The site on this target posed a problem of mixed chemistry: a binder had to cover methionines and aromatic rings while accommodating the glutamines, serines and acidic residues beside them. Burying nonpolar surface is generally favorable, but burying a polar group without a partner is costly. The target was a putative host cell surface-exposed lipoprotein from Pseudomonadota, containing an Ltp-like helix-turn-helix region. Every structure and binding effect described here was computed, and none was measured.

Target sequence: MLSSCGEGTVDPQGSVAESGLGEASADTLAVGSVSPTEDAADAGGGANKLTFPQMNAVRSARQYLEMSGFSRAGLIQQLSSDAGDGYSVEDATVAVDSLGADWNQNAARSAQEYLEMMGFSCQGLVEQLSSDFGDRYTSEQAQYGARQAGVC

Starting design, an 87-residue minibinder: MSEEKKKEKEEKREKIEKLLEELKKLMKEVKKSKREEGHDEILEKIDEIFDVAGLDGEKMKKYYEKIGPKLDPDIFVGQLKAIFKQV

Co-folded model of the target and the binder:
């Protein structure tokens, strides 16, 4: 089952101590290699280097993708929103774009997750997957996901 | 469909929408205050909403326990709204 993030797959503690660890961002998570602080990195840093906050955002993004399907825009929203993880939009964007994620396959996961909870018409599911107030996949990704899930 | 059935369905839908807004506010409050008992209150609200809809909320409660405490409340409630649109 590809999208078992919400249906009896894991215990309630899928992420341990999430409330206690969220505030200590990168301060307590020592990385084996020392990275310079990002104060100057965006001005002249190699585009391929990640700062400590960006590396931590990648780790967070991977954890979310292990638990549920997300669109690119939805994952950036989750990482950067004040009510979410609180990374800067810039750091969340760099992190999400570094993943190499297959957003079509994520749309299929999200479609299956919805269908495991409730029936949807083709149009209803595509609209939810591609809505700016929903899952925020592109129209092409939403259509792909709904086709792979079998409602279109 | 009788007019009485149509009115009852509309009232149920309005009640669900109100409860979803209450859930979103509760989730935002719990995230700010970091109250541990707040998660139990959220699960109870999810139960209440699913009971009004006549649906089994167990899968959604498991989903909340898995990812919901970390999830942006706007995203979580948006997913719930999609589910209840099909009712």
């Amino acid at each position: 089952m590809l999208s078992s993030c919400g249906e009896g797959t894991v215990d309630p503690q899928g992420s341990v101590a999430e409330s206690g660890l969220g505030e200590a961002s990168a301060d307590t998570l020592a990385v084996g290699s020392v990275s310079p602080t990002e104060d100057a990195a965006d001005a002249g840093g190699g585009a391929n280097k990640l700062t400590f906050p960006q590396m931590n955002a990648v780790r967070s993004a991977r954890q979310y993708l292990e638990m549920s399907g997300f669109s690119r825009a939805g994952l950036i929203q989750q990482l950067s929103s004040d009510a979410g993880d609180g990374y800067s939009v810039e750091d969340a964007t760099v992190a999400v774009d570094s993943l190499g994620a297959d957003w079509n396959q994520n749309a299929a996961r999200s479609a299956q997750e919805y269908l495991e909870m409730m029936g949807f018409s083709c149009q209803g599911l595509v609209e939810q997957l591609s809505s700016d107030f929903g899952d925020r996949y592109t129209s092409e990704q939403a259509q792909y996901g709904a086709r792979q899930a079998g409602v279109c | 469909m009788s007019e009485e059935k149509k009115k009852e369905k509309e009232e149920k839908r309005e009640k669900i929408e109100k409860l979803l807004e209450e859930l979103k506010k509760l989730m935002k409050e719990v995230k700010k205050s970091k109250r541990e008992e707040g998660h139990d209150e959220i699960l109870e609200k999810i139960d209440e909403i699913f009971d009004v809809a006549g649906l089994d909320g167990e899968k959604m409660k498991k989903y909340y326990e898995k990812i919901g405490p970390k999830l942006d409340p706007d995203i979580f409630v948006g997913q719930l709204k999609a589910i209840f649109k099909q009712v």

Each mutant of the binder was built from and compared with the reference, the best design up to that point.

## Mutant 1: position 67

The change p.Ile67Val shortened a helix 3 residue that lay against the target's Tyr64, Met67 and Phe70. It was predicted to destabilize the complex and was not kept. Valine reached only target Met67, suggesting that isoleucine's extra carbon was needed to span this hydrophobic patch.

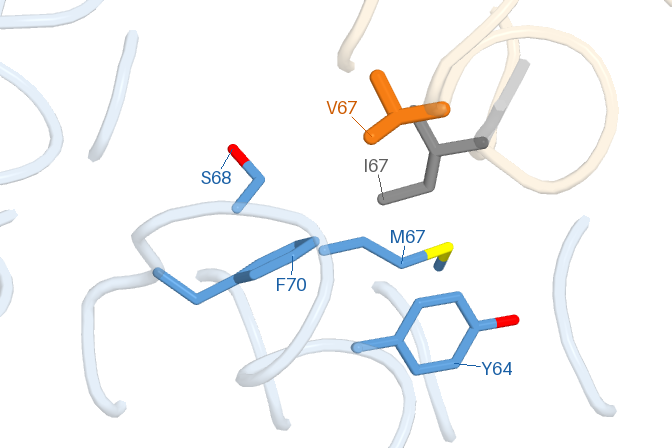
The change p.Ile67Val beside target Tyr64, Met67 and Phe70, with the old side chain gray, the new one orange and target residues blue. Only one of the repeated predictions is pictured each time, with dashes for its possible hydrogen bonds; some don't hold up in repeat predictions, and the text doesn't count them.

## Mutant 2: positions 65, 72, 86 and 87

In p.Glu65Met/p.Asp72Thr/p.Gln86Met/p.Val87Trp, Glu65 had no lasting contact and Val87 only grazed target Met118. Loop residue Asp72 had hydrogen-bonded to target Gln78 and Ser81, while Gln86 rested on target Met118 and Phe120. The set was predicted to be very harmful.

The binder shifted. Thr72 kept the backbone bond to target Gln78 but lost the one to Ser81, and Met86 lay on target Gly124 instead of its old partners. Either loss may have mattered, but neither was isolated.

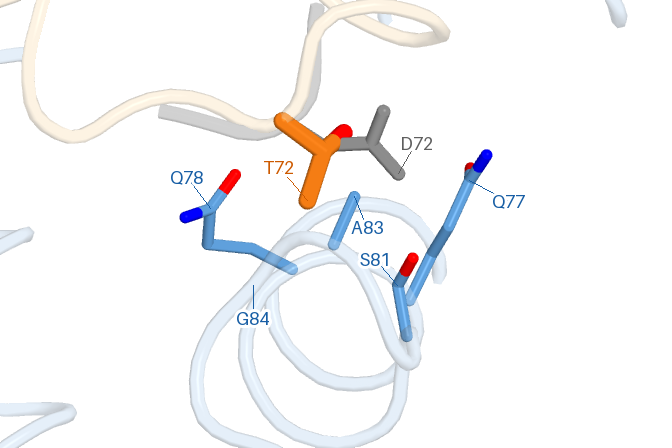
The change p.Asp72Thr near target Gln78, Ser81 and Ala83.

## Mutant 3: position 79

Gln79, in helix 4, made only glancing contact with target Tyr114 and Asp135 before p.Gln79Pro. The change was predicted to be harmless but no improvement, so the reference stayed. In a shifted pose, proline settled against target Tyr114. Binder Leu71 gained contacts while Lys59 and Ala82 lost some, and these may have canceled out.

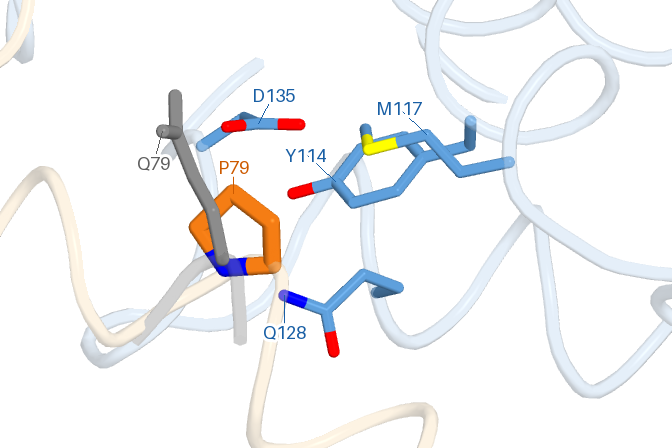
The change p.Gln79Pro among target Tyr114, Met117, Gln128 and Asp135.

## Mutant 4: positions 31 and 70 to 72

Next came p.Lys31Arg/p.Lys70Leu/p.Leu71Met/p.Asp72Gln. On the target, these residues had respectively engaged Ala83, Tyr64 and Gln78, Phe70, and Gln78 and Ser81. By the model, the mutant was less likely to bind.

Arg31, Met71 and Gln72 preserved their predecessors' contacts, while Leu70 traded target Tyr64 for Met67. New hydrogen bonds even appeared elsewhere, so the contacts did not clearly explain the decline.

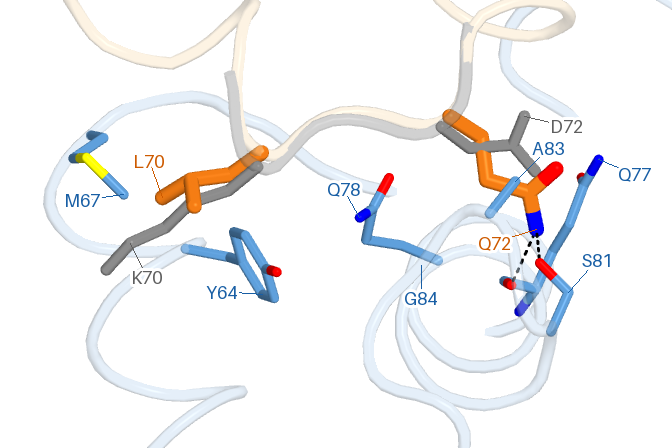
The changes p.Lys70Leu/p.Asp72Gln near target Tyr64, Met67, Gln78 and Ser81.

## Mutant 5: positions 65 and 71

The pair p.Glu65Ser/p.Leu71Asn replaced a glutamate with no stable target partner and the loop leucine that sat on target Phe70. It was predicted to destabilize the complex severely, and no reliable binding arrangement emerged. A polar amide probably suited the aromatic ring poorly, although serine could also have weakened helix 3.

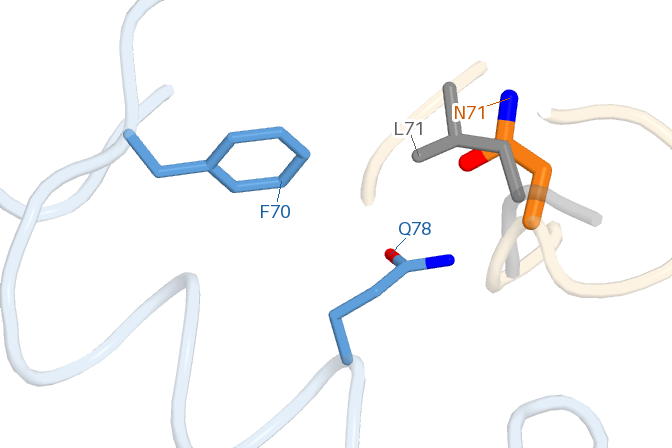
The change p.Leu71Asn beside target Phe70 and Gln78.

## Mutant 6: positions 59, 69, 71 and 72

With p.Lys59Tyr/p.Pro69Val/p.Leu71Glu/p.Asp72Lys, the loop residues facing target Phe70, Gln78 and Ser81 changed again. Lys59 had hydrogen-bonded to the backbone of target Glu116, and Pro69 had no regular contact. Binding became far less likely, by the model, which could not place the binder with confidence. A carboxylate next to target Phe70 was one plausible cause, and charge reversal at binder position 72 another.

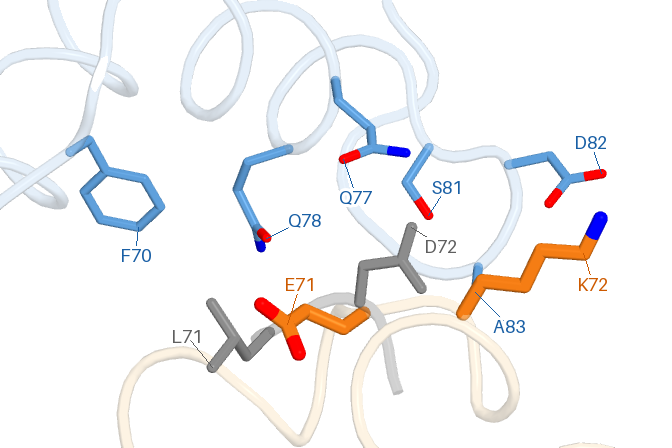
The changes p.Leu71Glu/p.Asp72Lys near target Phe70, Gln78, Ser81 and Asp82.

## Mutant 7: position 60

The change p.Met60Tyr put a ring in place of a helix 3 side chain that leaned on target Met117. It was predicted to leave the complex about as stable and was not adopted. Tyrosine covered the same methionine, apparently an even exchange, although binder Ile67 lost touch with target Tyr64.

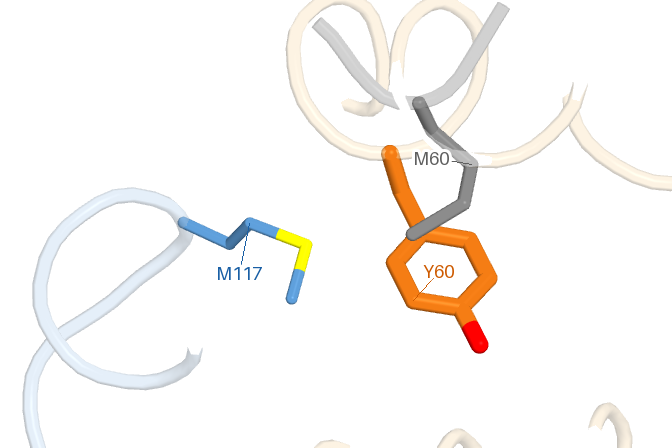
The change p.Met60Tyr beside target Met117.

## Mutant 8: position 83

Ile83, in helix 4, nestled against target Met117 and Met118 until p.Ile83Asp. The predicted harm was large, and the model found no convincing complex. Aspartate would have had to shed water beside methionines that could not compensate its charge, which likely explained the loss.

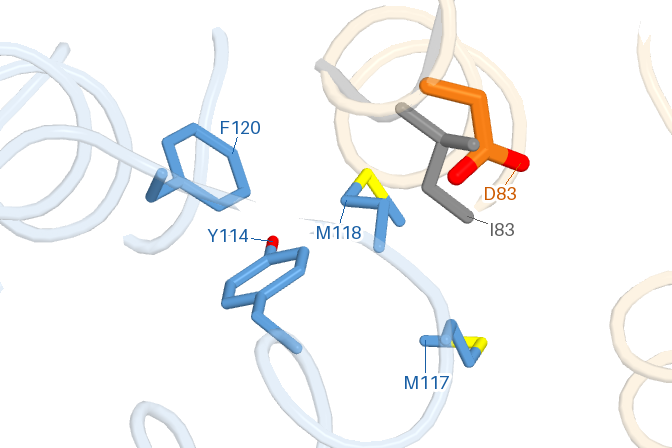
The change p.Ile83Asp among target Tyr114, Met117, Met118 and Phe120.

## Mutant 9: positions 55, 71, 72 and 83

The set p.Leu55Thr/p.Leu71Phe/p.Asp72Met/p.Ile83Arg altered a residue that brushed target Met118, the loop pair on target Phe70, Gln78 and Ser81, and the isoleucine on target Met117 and Met118. It was predicted to destabilize the complex greatly, leaving no trustworthy pose. Arginine again brought charge to the methionines, but the loop changes could have contributed too.

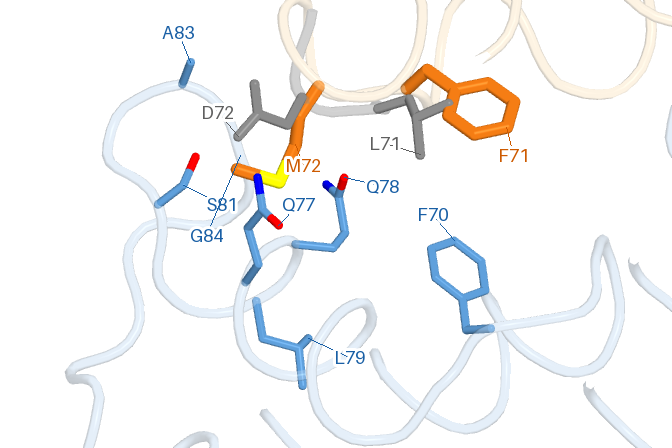
The changes p.Leu71Phe/p.Asp72Met, overlaid on the earlier design's pose, near target Phe70, Gln78 and Ser81.

## Mutant 10: positions 44, 60, 79 and 83

In p.Glu44Asp/p.Met60Ile/p.Gln79Pro/p.Ile83Met, Glu44 had no persistent contact and Gln79 skimmed target Tyr114 and Asp135. Met60 had touched target Met117, and Ile83 both Met117 and Met118. The combination was predicted to stabilize the complex and became the reference.

Met83 kept the target methionines and reached Tyr114 as well. The backbones of binder Pro79 and Met83 hydrogen-bonded to target Gln128, and binder Lys59 formed a salt bridge with target Glu116. Ile60 made only light contact. Methionine's flexible reach may have seated helix 4 better, but no change could be credited individually, and proline alone had been neutral.

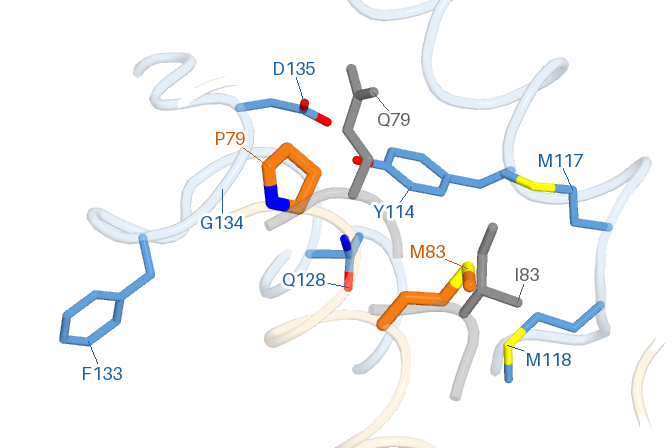
The changes p.Gln79Pro/p.Ile83Met near target Tyr114, Met117, Met118 and Gln128.

## Mutant 11: positions 75 and 86

Both sites in p.Ile75Val/p.Gln86Tyr lay in helix 4, with Ile75 against target Gln77 and Gln78 and Gln86 against target Phe120. The pair was predicted to be harmful and was dropped. Val75 retained its neighbors, and Tyr86 added contact with target Gly124 and a hydrogen bond to target Glu127. The smaller valine may have fitted more loosely, but the contacts offered no clear reason.

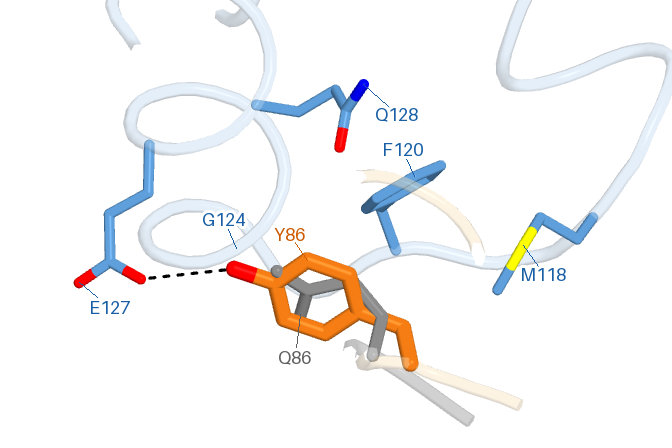
The change p.Gln86Tyr near target Phe120, Gly124 and Glu127.

## Mutant 12: positions 59 and 78

Before p.Lys59Ala/p.Gly78Asn, Lys59 paired its charge with target Glu116 and lay on Met117, while Gly78 scarcely met target Phe133. The mutant was more likely to bind, by the model, and became the reference.

Ala59 rested on target Glu116 and Met117, Asn78 still only grazed target Phe133, and binder Met83 gained target Phe120. The salt bridge seemed dispensable, as exposed ones often are. Alanine may have allowed a closer approach, or replacing glycine may have steadied helix 4.

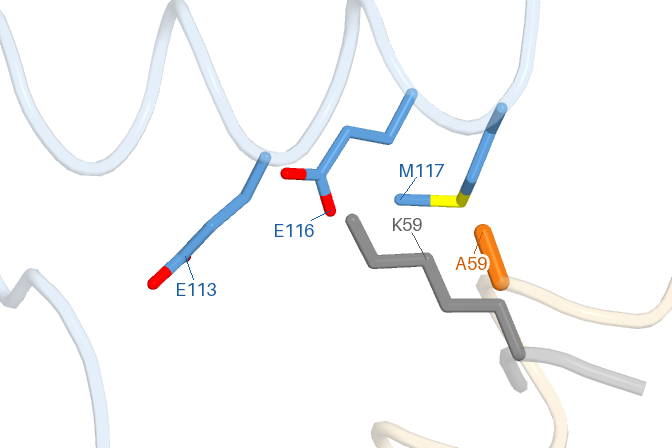
The change p.Lys59Ala beside target Glu113, Glu116 and Met117.

## Mutant 13: position 86

Here p.Gln86Tyr was tried alone. Gln86 now touched target Phe120 and hydrogen-bonded to target Gln128 and the Gly124 backbone. The predicted effect was neutral, and glutamine stayed. Tyrosine merely brushed target Glu127 and Gln128, so glutamine's bonds appeared inessential. This hinted that p.Ile75Val had caused the decline in mutant 11, though the backgrounds differed.

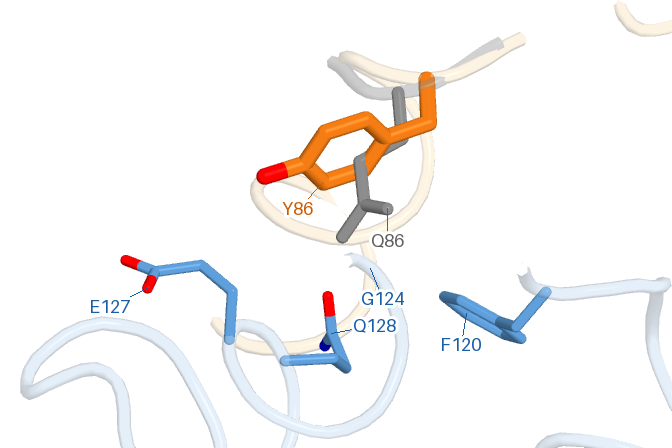
The change p.Gln86Tyr near target Phe120, Gly124, Glu127 and Gln128.

## Mutant 14: positions 71 and 75

The pair p.Leu71Tyr/p.Ile75Ala enlarged the leucine lying among target Tyr64, Phe70 and Gln78, and trimmed the isoleucine on target Gln77 and Gln78. It was predicted to be severely harmful, with no dependable placement of the binder. Tyrosine may have crowded its site, alanine may have left a gap, or both.

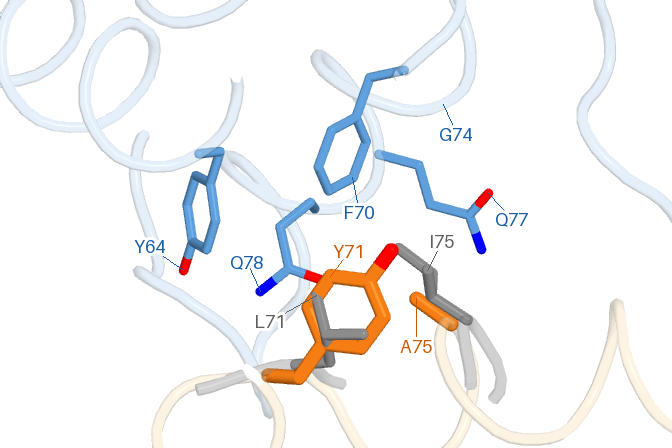
The changes p.Leu71Tyr/p.Ile75Ala near target Tyr64, Phe70, Gln77 and Gln78.

## Mutant 15: position 60

Ile60 rested on target Met117 when p.Ile60Phe was introduced. By the model, this mutant was less likely to bind. Phenylalanine kept that contact, but binder Tyr63 came away from target Ser68. Since tyrosine had been tolerated at position 60 in the starting design, any difficulty with a ring probably depended on the altered surroundings.

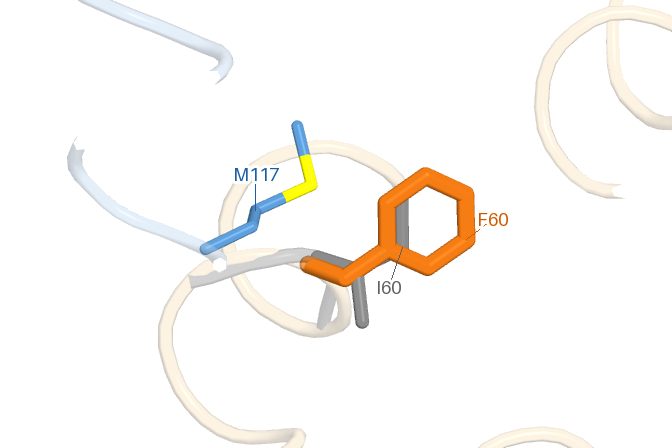
The change p.Ile60Phe beside target Met117, with the old binder overlaid on the new pose.

## Mutant 16: position 82

The change p.Ala82Val enlarged a helix 4 residue that hardly reached target Gln128. It was predicted to be helpful and was carried forward. Valine fitted against target Gln128 and Ser131, while binder Pro79 gained target Asp135 and binder Lys81 gained target Phe133. The added methyl groups probably filled spare room, showing how polar residues can also offer surface for packing.

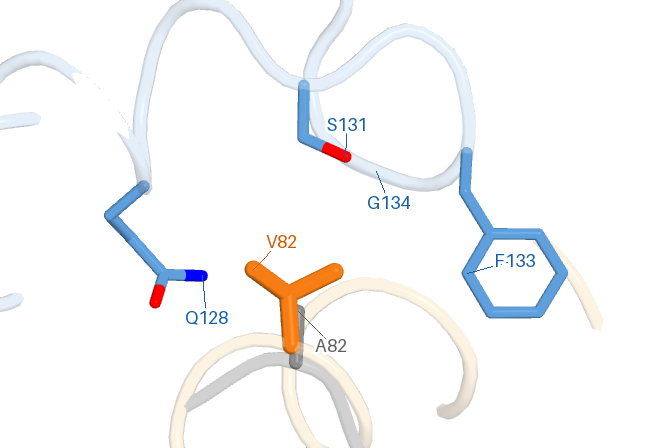
The change p.Ala82Val among target Gln128, Ser131, Phe133 and Gly134.

## Mutant 17: positions 83 and 87

In p.Met83Val/p.Val87Arg, Met83 had spanned target Tyr114, Met117, Met118 and Phe120, and Val87 had touched target Met118. The pair was predicted to be harmless, without benefit, and was not kept.

Val83 retained only target Met118 and the backbone bond to Gln128. Arg87 lay along target Met118 and hydrogen-bonded to the Gly119 backbone, while binder Phe50 also reached Met118. These gains may have offset the lost packing.

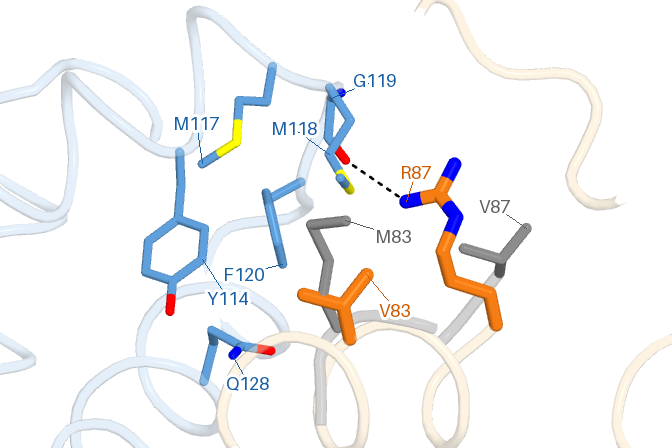
The changes p.Met83Val/p.Val87Arg near target Met118, Gly119, Phe120 and Gln128.

## What the target favored

The best design was mutant 16, carrying p.Glu44Asp/p.Lys59Ala/p.Met60Ile/p.Gly78Asn/p.Gln79Pro/p.Ala82Val/p.Ile83Met. Its interface was modelled with confidence, and it was predicted to bind far better than the starting design.

Final sequence: MSEEKKKEKEEKREKIEKLLEELKKLMKEVKKSKREEGHDEILDKIDEIFDVAGLDGEAIKKYYEKIGPKLDPDIFVNPLKVMFKQV

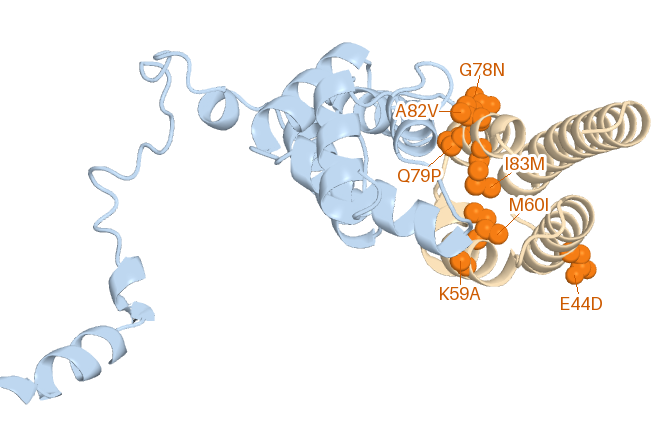
The final complex, with the target pale blue, the binder pale orange and side chains that differ from the start as orange spheres.

The predictions favored aliphatic side chains on two hydrophobic patches. Binder Ile67 and Leu71 covered target Tyr64 and Phe70, supported by Ile75 on target Gln77 and by Asp72 hydrogen-bonding to target Gln78 and Ser81. Binder Met83 covered target Tyr114, Met117, Met118 and Phe120, although isoleucine, or valine alongside Arg87, also served.

Between the patches, the model favored valine over alanine at binder position 82, against target Gln128 and Ser131, with the neighboring backbone bonded to Gln128. Binder position 59 needed no charge, and rings at 60 or 86 brought no predicted gain.

The clearest things to avoid were charge at binder position 83 and shortening Ile67. The predictions also disfavored polar or aromatic residues at 71, smaller ones at 75 and replacements for Asp72, although these were only tested in combination with other changes.